A three-helix minibinder against a low molecular weight phosphotyrosine protein phosphatase

The target is a low molecular weight phosphotyrosine protein phosphatase from an arthropod, and the starting design is a 63-residue minibinder. All structures and outcomes described here are model predictions, and none has been tested by experiment.

Target sequence: MSNTKKKALFICLGNICRSPIAEGVFQKTVNDLNLGDEWEIDSAAIGGWHVGNPPDWRALDTLKKHNVPYNNHARQITAADFNYYDYIFGMDEANMKDLNKRAPKDSKAKLLLFGDFDPQGDRIIRDPYYDSDSKGFEKCYEQSVRCSKGFLEHIQKEEK

Starting design: SLTPEQEKKLAKLMKAFLKRLKADVKLMEKALENGEDPVAVYNKYKIILNFETHFKIMLKIVQ

Folding the sequences together gives this model.
């Protein structure tokens, strides 16, 4: 009987800024822990505006600066995602509201605010898209690193 | 139609968008002055140039 990759989906409004950073960072984090074969990781958007496009150049630069590989493109979340993924993460409260509204009644995914796993308590990963510089992208990266590690510690405890 | 509060939020977002757009246009101009491939420059910045798409996104954000 096959098991059982754990499946995580990272969500933001457009899938070109925050969720690509979170996806890339989470993938690198599990790889660095020799857990890469145990996880399937993707990202998607609430809205379909940017489907098919690569991330914002500032998101790509931030990932490159930190040696985080990334080659994915934007897609929109589907109803099927809610029964395929074990964990679906929103970046802010608006994302969580949209996820809860969209989730089918038979949804099996746990809908989680990614920032709840930040040991520093910085619960909201703010949308940096309309910033005029890259500082918000760097903060998103830092939050994603902490939240990735915090989440993995959390589920390790639950498995015991 | 938008409430007065929603209109104020939209105006704030539009101002932030215009500030971001001005910054990116300056980067595009510099890239072209430095001889970078015009198709590559377009592809790097094309998303911010689509004002209609960003206006729809801003409406979603404020409503």
């Amino acid at each position: 009987m096959s098991n059982t990759k754990k499946k995580a989906l990272f969500i933001c409004l457009g899938n070109i800024c925050r969720s690509p950073i979170a996806e890339g960072v989470f993938q690198k984090t599990v790889n660095d822990l020799n857990l890469g074969d145990e996880w399937e990781i993707d990202s998607a958007a609430i809205g379909g505006w940017h489907v098919g496009n690569p991330p914002d150049w500032r998101a790509l630069d931030t990932l490159k600066k930190h040696n985080v590989p990334y080659n994915n493109h934007a897609r929109q979340i589907t109803a099927a995602d809610f029964n395929y993924y074990d964990y679906i993460f929103g970046m802010d409260e608006a994302n969580m509201k949209d996820l809860n509204k969209r989730a089918p009644k038979d949804s099996k995914a746990k809908l989680l605010l990614f920032g709840d796993f930040d040991p520093q308590g910085d619960r909201i990963i703010r949308d940096p898209y309309y910033d005029s510089d890259s500082k918000g992208f760097e903060k998103c990266y830092e939050q994603s690193v902490r939240c990735s590690k915090g989440f993995l510690e959390h589920i390790q405890k639950e498995e015991k | 139609s938008l409430t007065p509060e929603q209109e104020k939020k939209l105006a704030k977002l539009m101002k932030a968008f215009l500030k971001r757009l001005k910054a990116d246009v300056k980067l595009m101009e510099k890239a072209l002055e430095n001889g970078e491939d015009p198709v590559a420059v377009y592809n790097k910045y094309k998303i911010i140039l689509n004002f209609e798409t960003h206006f729809k996104i801003m409406l979603k954000i404020v409503q």

The binder lies across a largely aromatic surface formed mostly by loops. In helix 1, R20 makes a salt bridge with target D56 and a hydrogen bond to the backbone of target Y129, while lying against the like-charged target R58. Binder D24, L27, K44 and Y45, from helices 1 and 2, gather around target W57. Helix 3 covers target L13, W49, H50, Y129 and Y130, and its K60 pairs with target D98. Each step mutates the working design, the best one so far, and is judged against it.

Step 1. L13I and R20I alter helix 1, where binder L13 grazes target Y130 and R20 bonds to target D56 and Y129. The variant's predicted affinity falls sharply, and no reliable bound arrangement emerges. Isoleucine can supply neither of arginine's polar bonds, a plausible cause, although L13I may contribute. Both mutations are dropped.

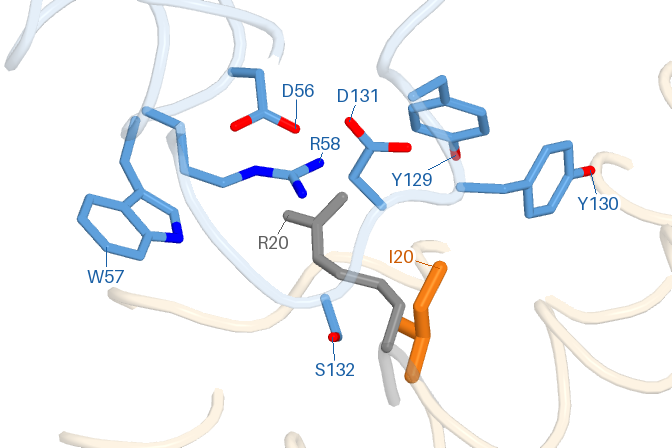
R20I near target D56, R58 and Y129, with the old side chain in gray, the new one in orange and target residues in blue. Each close-up shows one of several predicted models, with close polar atoms joined by dashes; the discussion ignores those that don't recur across predictions.

Step 2. F17Y changes a ring resting on target Y130, and K60Y replaces the lysine that lies along target L13 and W49 and pairs with D98. Predicted recognition of the target improves. Y17 stays against Y130, while Y60 keeps the lysine's neighbors, adds target I46 and hydrogen-bonds to D98. Tyrosine may suit this spot because its ring covers nonpolar surface while its hydroxyl serves the carboxylate, though the gain belongs to the pair. Both mutations enter the working design.

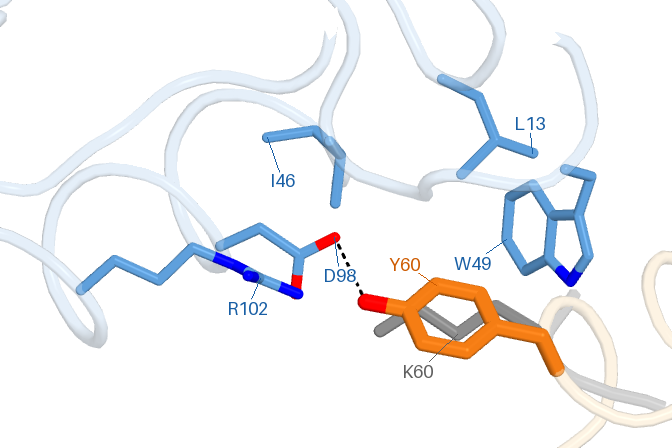
K60Y among target L13, I46, W49 and D98.

Step 3. R20W replaces the arginine, which now also touches target D131 and S132, and K56I replaces a helix 3 lysine that brushes target W49. The predicted result is a large loss of affinity. The variant has no dependable placement on the target, perhaps because a bulky, neutral indole cannot stand in for the salt bridge to target D56. Neither change is kept.

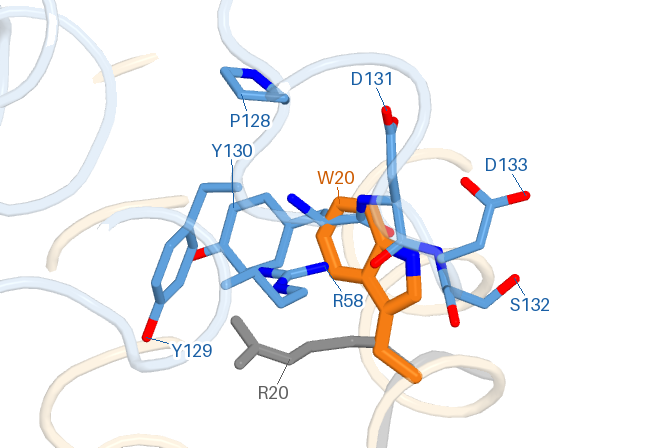
R20W overlaid on the working design's pose, near target R58, Y129, Y130 and D131.

Step 4. R20F again removes the partner of target D56, and K44M changes a helix 2 lysine lying against target W57. This variant is predicted to be a much weaker binder, and its position on the target is uncertain. Methionine preserves much of lysine's long aliphatic shape, so suspicion falls mainly on the loss of arginine's charge and hydrogen bonding. The working design stands.

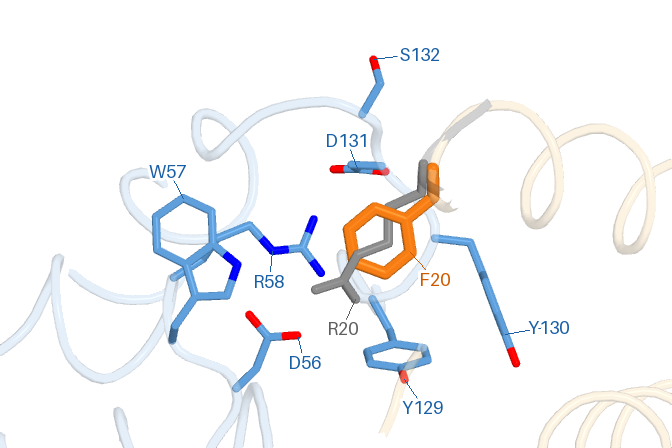
R20F near target D56, R58, Y129 and Y130.

Step 5. R20I, at the salt bridge to target D56, is paired with T53N in helix 3, where threonine lightly touches target W49 and H50. The pair lowers predicted affinity. Here a bound arrangement can be examined: I20 rests on target Y129 and Y130, and binder N53 only skims W49. Binder L13, A16 and K19 settle against Y130, while Y17 leaves it and D24 and K44 lose their contacts with target W57. Helix 1 seems to shift without its polar anchor, and the new packing apparently fails to compensate. The pair is discarded.

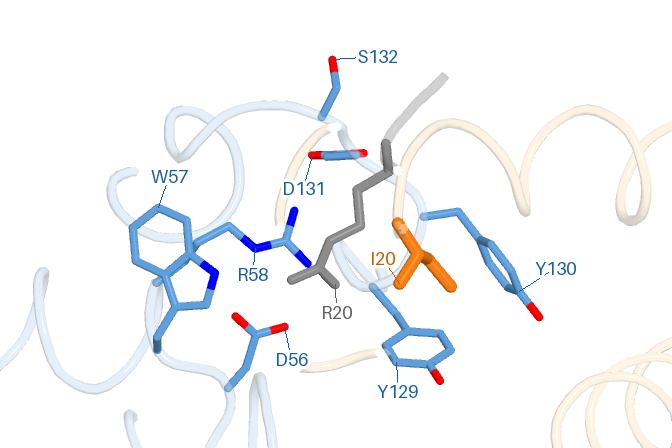
R20I beside target D56, W57, Y129 and Y130.

Step 6. Y17H and K19I change helix 1 residues that lie against target Y130 and S132, respectively. In the model, this looks like a downgrade in binding. H17 still meets Y130, but I19 hardly reaches S132, and binder D24 loses its hydrogen bond to target W57. A smaller ring and a shorter, branched chain may cover these loop residues less well. Neither is retained.

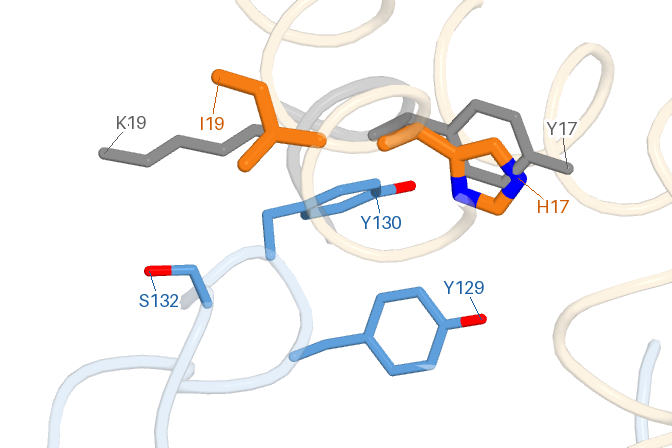
Y17H and K19I with target Y129, Y130 and S132.

Step 7. H54N and M58L lie in helix 3, where H54 hydrogen-bonds to target Y129 and Y130 and leans on Y129, and M58 contacts Y130. The variant's predicted affinity increases. N54 keeps both hydrogen bonds and L58 stays on Y130. In helix 2, I47 gains target I16 and Y129, and I48 gains Y130, although D24 loses its bond to target W57. The compact amide may do histidine's polar work while letting helix 2 come closer. Both mutations are carried forward.

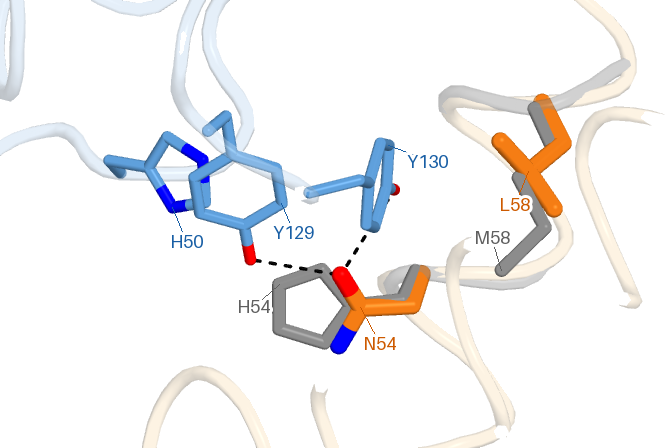
H54N and M58L with target H50, Y129 and Y130.

Step 8. D24L replaces an aspartate now only glancing target W57, and I57V shortens a helix 3 side chain on target W49. Predicted recognition is far poorer than in the working design. V57 still meets W49, but L24 finds no lasting partner and binder L27 comes away from W57. A new bond from R20 to the backbone of target D131 does not rescue the variant. Thinner coverage of the tryptophans may explain the loss, and both changes are rejected.

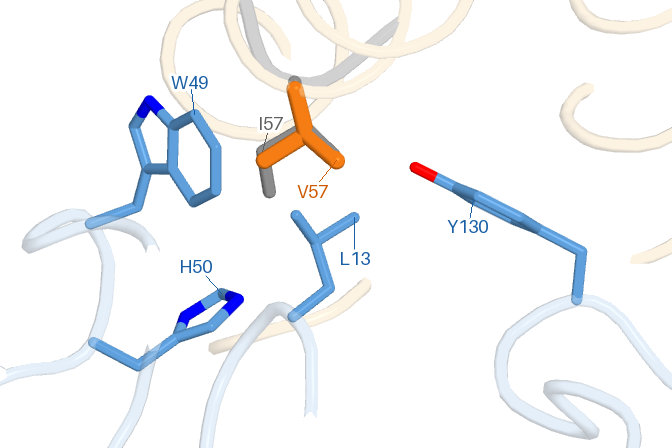
I57V with target L13, W49, H50 and Y130.

Step 9. R20I removes the bonds to target D56 and Y129, and Y60G removes the ring that spans target L13, I46 and W49 and bonds to D98. The prediction is a severe loss of affinity, with no trustworthy complex. Two separate anchors disappear at once, and glycine also tends to destabilize a helix, so several causes are possible. The working design is unchanged.

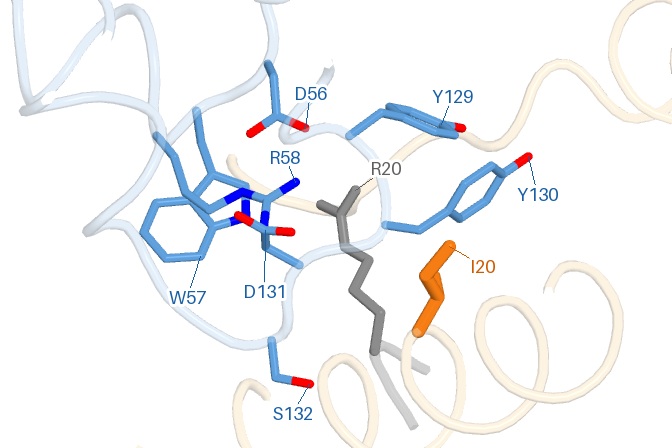
R20I overlaid on the working design's pose, near target D56, R58 and Y129.

Step 10. L27K and T53S alter binder residues resting on target W57 and W49, respectively. The variant is expected to bind more weakly. K27 still lies along W57, whereas S53 makes only faint contact with W49. Serine lacks threonine's methyl group and lysine brings charge to a nonpolar contact, so either could be the poorer neighbor for an indole. Both are set aside.

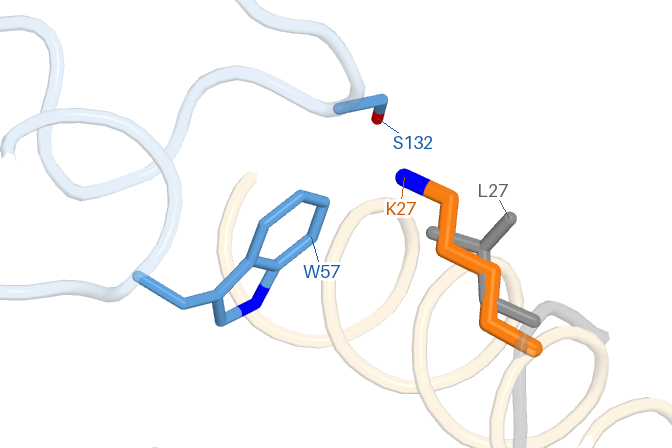
L27K with target W57 and S132.

Step 11. Y17F and N54H restore two starting residues, replacing the tyrosine on target Y130 and the asparagine bonded to target Y129 and Y130. Relative to the working design, they lower predicted affinity. F17 still touches Y130, and H54 makes both hydrogen bonds, but the contacts that binder I47 and I48 gained in step 7 vanish even with L58 present. This supports the idea that the smaller N54 lets helix 2 settle, although Y17F may share in the loss. Y17 and N54 stay.

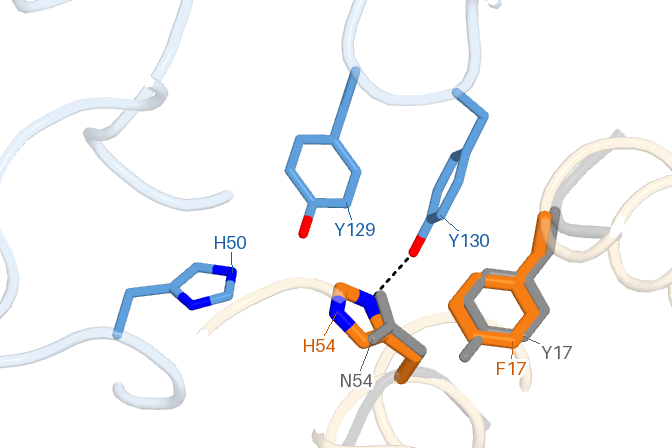
N54H and Y17F with target H50, Y129 and Y130.

Step 12. R20W replaces the arginine paired with target D56, and T53F enlarges the threonine against target W49. By computation, binding looks far worse, and no convincing bound arrangement is found. Loss of the salt bridge is again a likely cause, possibly compounded by crowding at W49. Neither mutation is adopted.

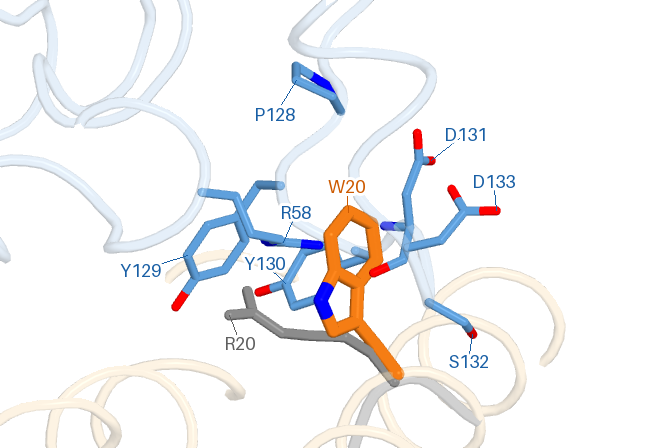
R20W overlaid on the working design's pose, near target R58, Y129, D131 and S132.

Step 13. Y17F, D24H, K44E and I47V come together. Y17 lies on target Y130, D24 grazes target W57, K44 rests against W57, and I47 touches target I16, N53 and Y129. The variant's predicted affinity decreases. F17 and E44 keep the old partners, and H24 meets W57 and target R58 and bonds to the backbone of target S132. V47, however, retains only Y129. That lost reach may outweigh the new contacts, but the four effects cannot be separated. All are dropped.

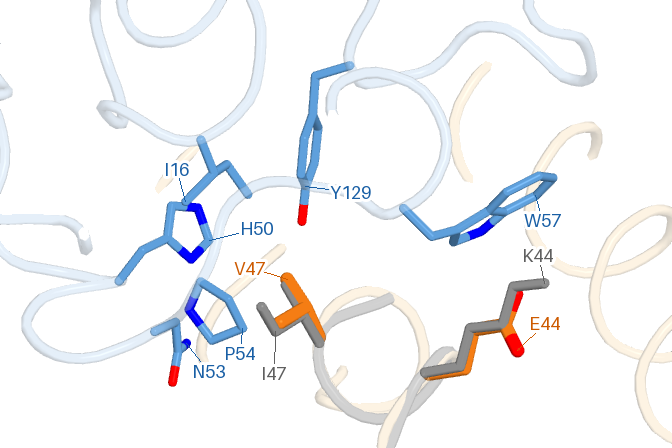
I47V and K44E with target I16, N53, W57 and Y129.

Step 14. K19Y, K44V, I57F and L58I change binder residues that respectively brush target S132 and rest on target W57, W49 and Y130. Predicted recognition is much poorer. Each position keeps its partner, and F57 adds target L13, Y129 and Y130, while R20 loses touch with target D131. The contacts do not explain so large a drop; crowding by F57 or the weaker helix preference of valine and isoleucine might contribute. None is kept.

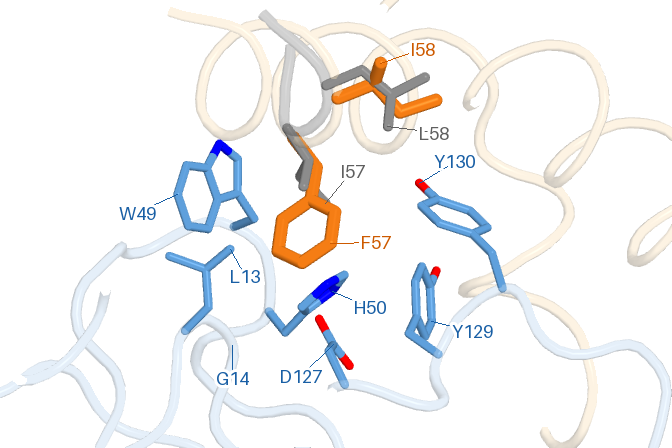
I57F and L58I with target L13, W49, Y129 and Y130.

Step 15. A23K and D24E lengthen helix 1 residues that touch target S132 and graze target W57, respectively, while V39E and F55M change positions with no persistent target contact. The predicted outcome is a gain of affinity. K23 hydrogen-bonds to the backbone of S132 and E24 to W57, while E39 and M55 remain off the interface. R20 trades target Y130 and D131 for R58, and I47 loses target N53. The longer polar chains probably reach partners more easily, though the other two changes could help indirectly. All four join the working design.

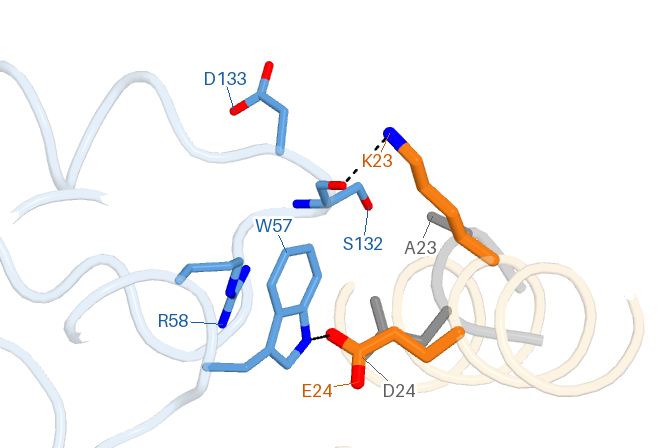
A23K and D24E with target W57, R58 and S132.

Step 16. Y17F, E24D, N54H and L58M restore four starting residues. In the working design, Y17 and L58 lie on target Y130, E24 bonds to target W57, and N54 bonds to target Y129 and Y130, including the latter's backbone. The variant is predicted to be a far weaker binder. F17 and M58 still meet Y130, but D24 scarcely reaches W57, and H54 lacks the backbone bond. Binder I47 and I48 lose Y129 and Y130, respectively, much as in step 11. Shorter reach at 24 and extra bulk at 54 are plausible causes, and the reversions are rejected.

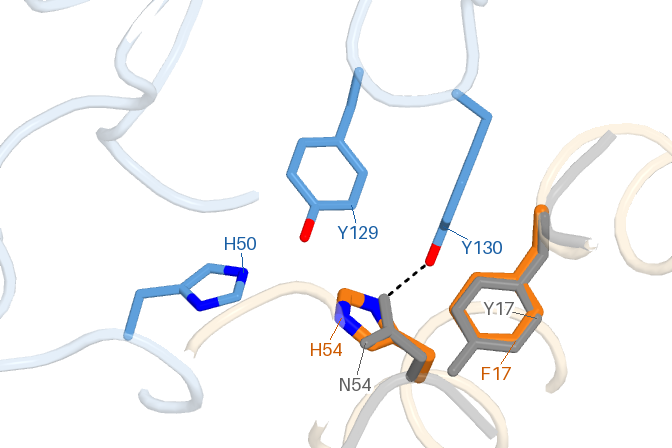
N54H and Y17F beside target H50, Y129 and Y130.

The best design overall is that of step 15, carrying F17Y, A23K, D24E, V39E, H54N, F55M, M58L and K60Y. It is predicted to bind far better than the starting design, and its interface is modelled with confidence.

Final design: SLTPEQEKKLAKLMKAYLKRLKKEVKLMEKALENGEDPEAVYNKYKIILNFETNMKILLYIVQ

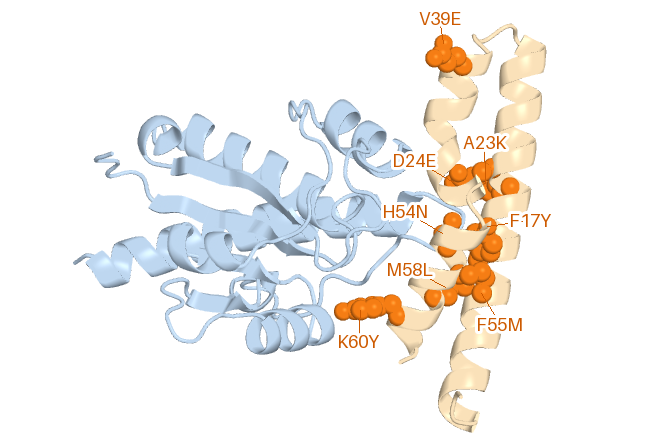
The final complex, with the target in pale blue, the binder in pale orange and side chains that differ from the start as orange spheres.

The predictions favor a binder that covers this target's aromatic residues and secures that packing with well-placed polar bonds. Because mutations always came in groups, the preference at any one position is an inference. The most consistent is arginine at binder position 20, paired with target D56 and the backbone of Y129: every variant with a hydrophobic residue there fares worse, usually far worse.

Around target Y129 and Y130, the predictions favor a compact hydrogen-bonding asparagine at binder position 54, with Y17, I47, I48 and L58 supplying the packing. Target W57 is best served by a glutamate at 24 long enough to bond to it, alongside binder L27, K44 and Y45, while lysine at 23 reaches the backbone of target S132. Over target L13 and W49, the favored binder residues are T53, I57, I61 and a tyrosine at 60 that also bonds to target D98.

The predictions argue against trading the polar anchors for hydrophobic bulk, trimming the side chains at binder positions 47, 53, 57 and 60, or placing large rings at 53 and 57. Extra contacts alone do not assure a gain in predicted affinity.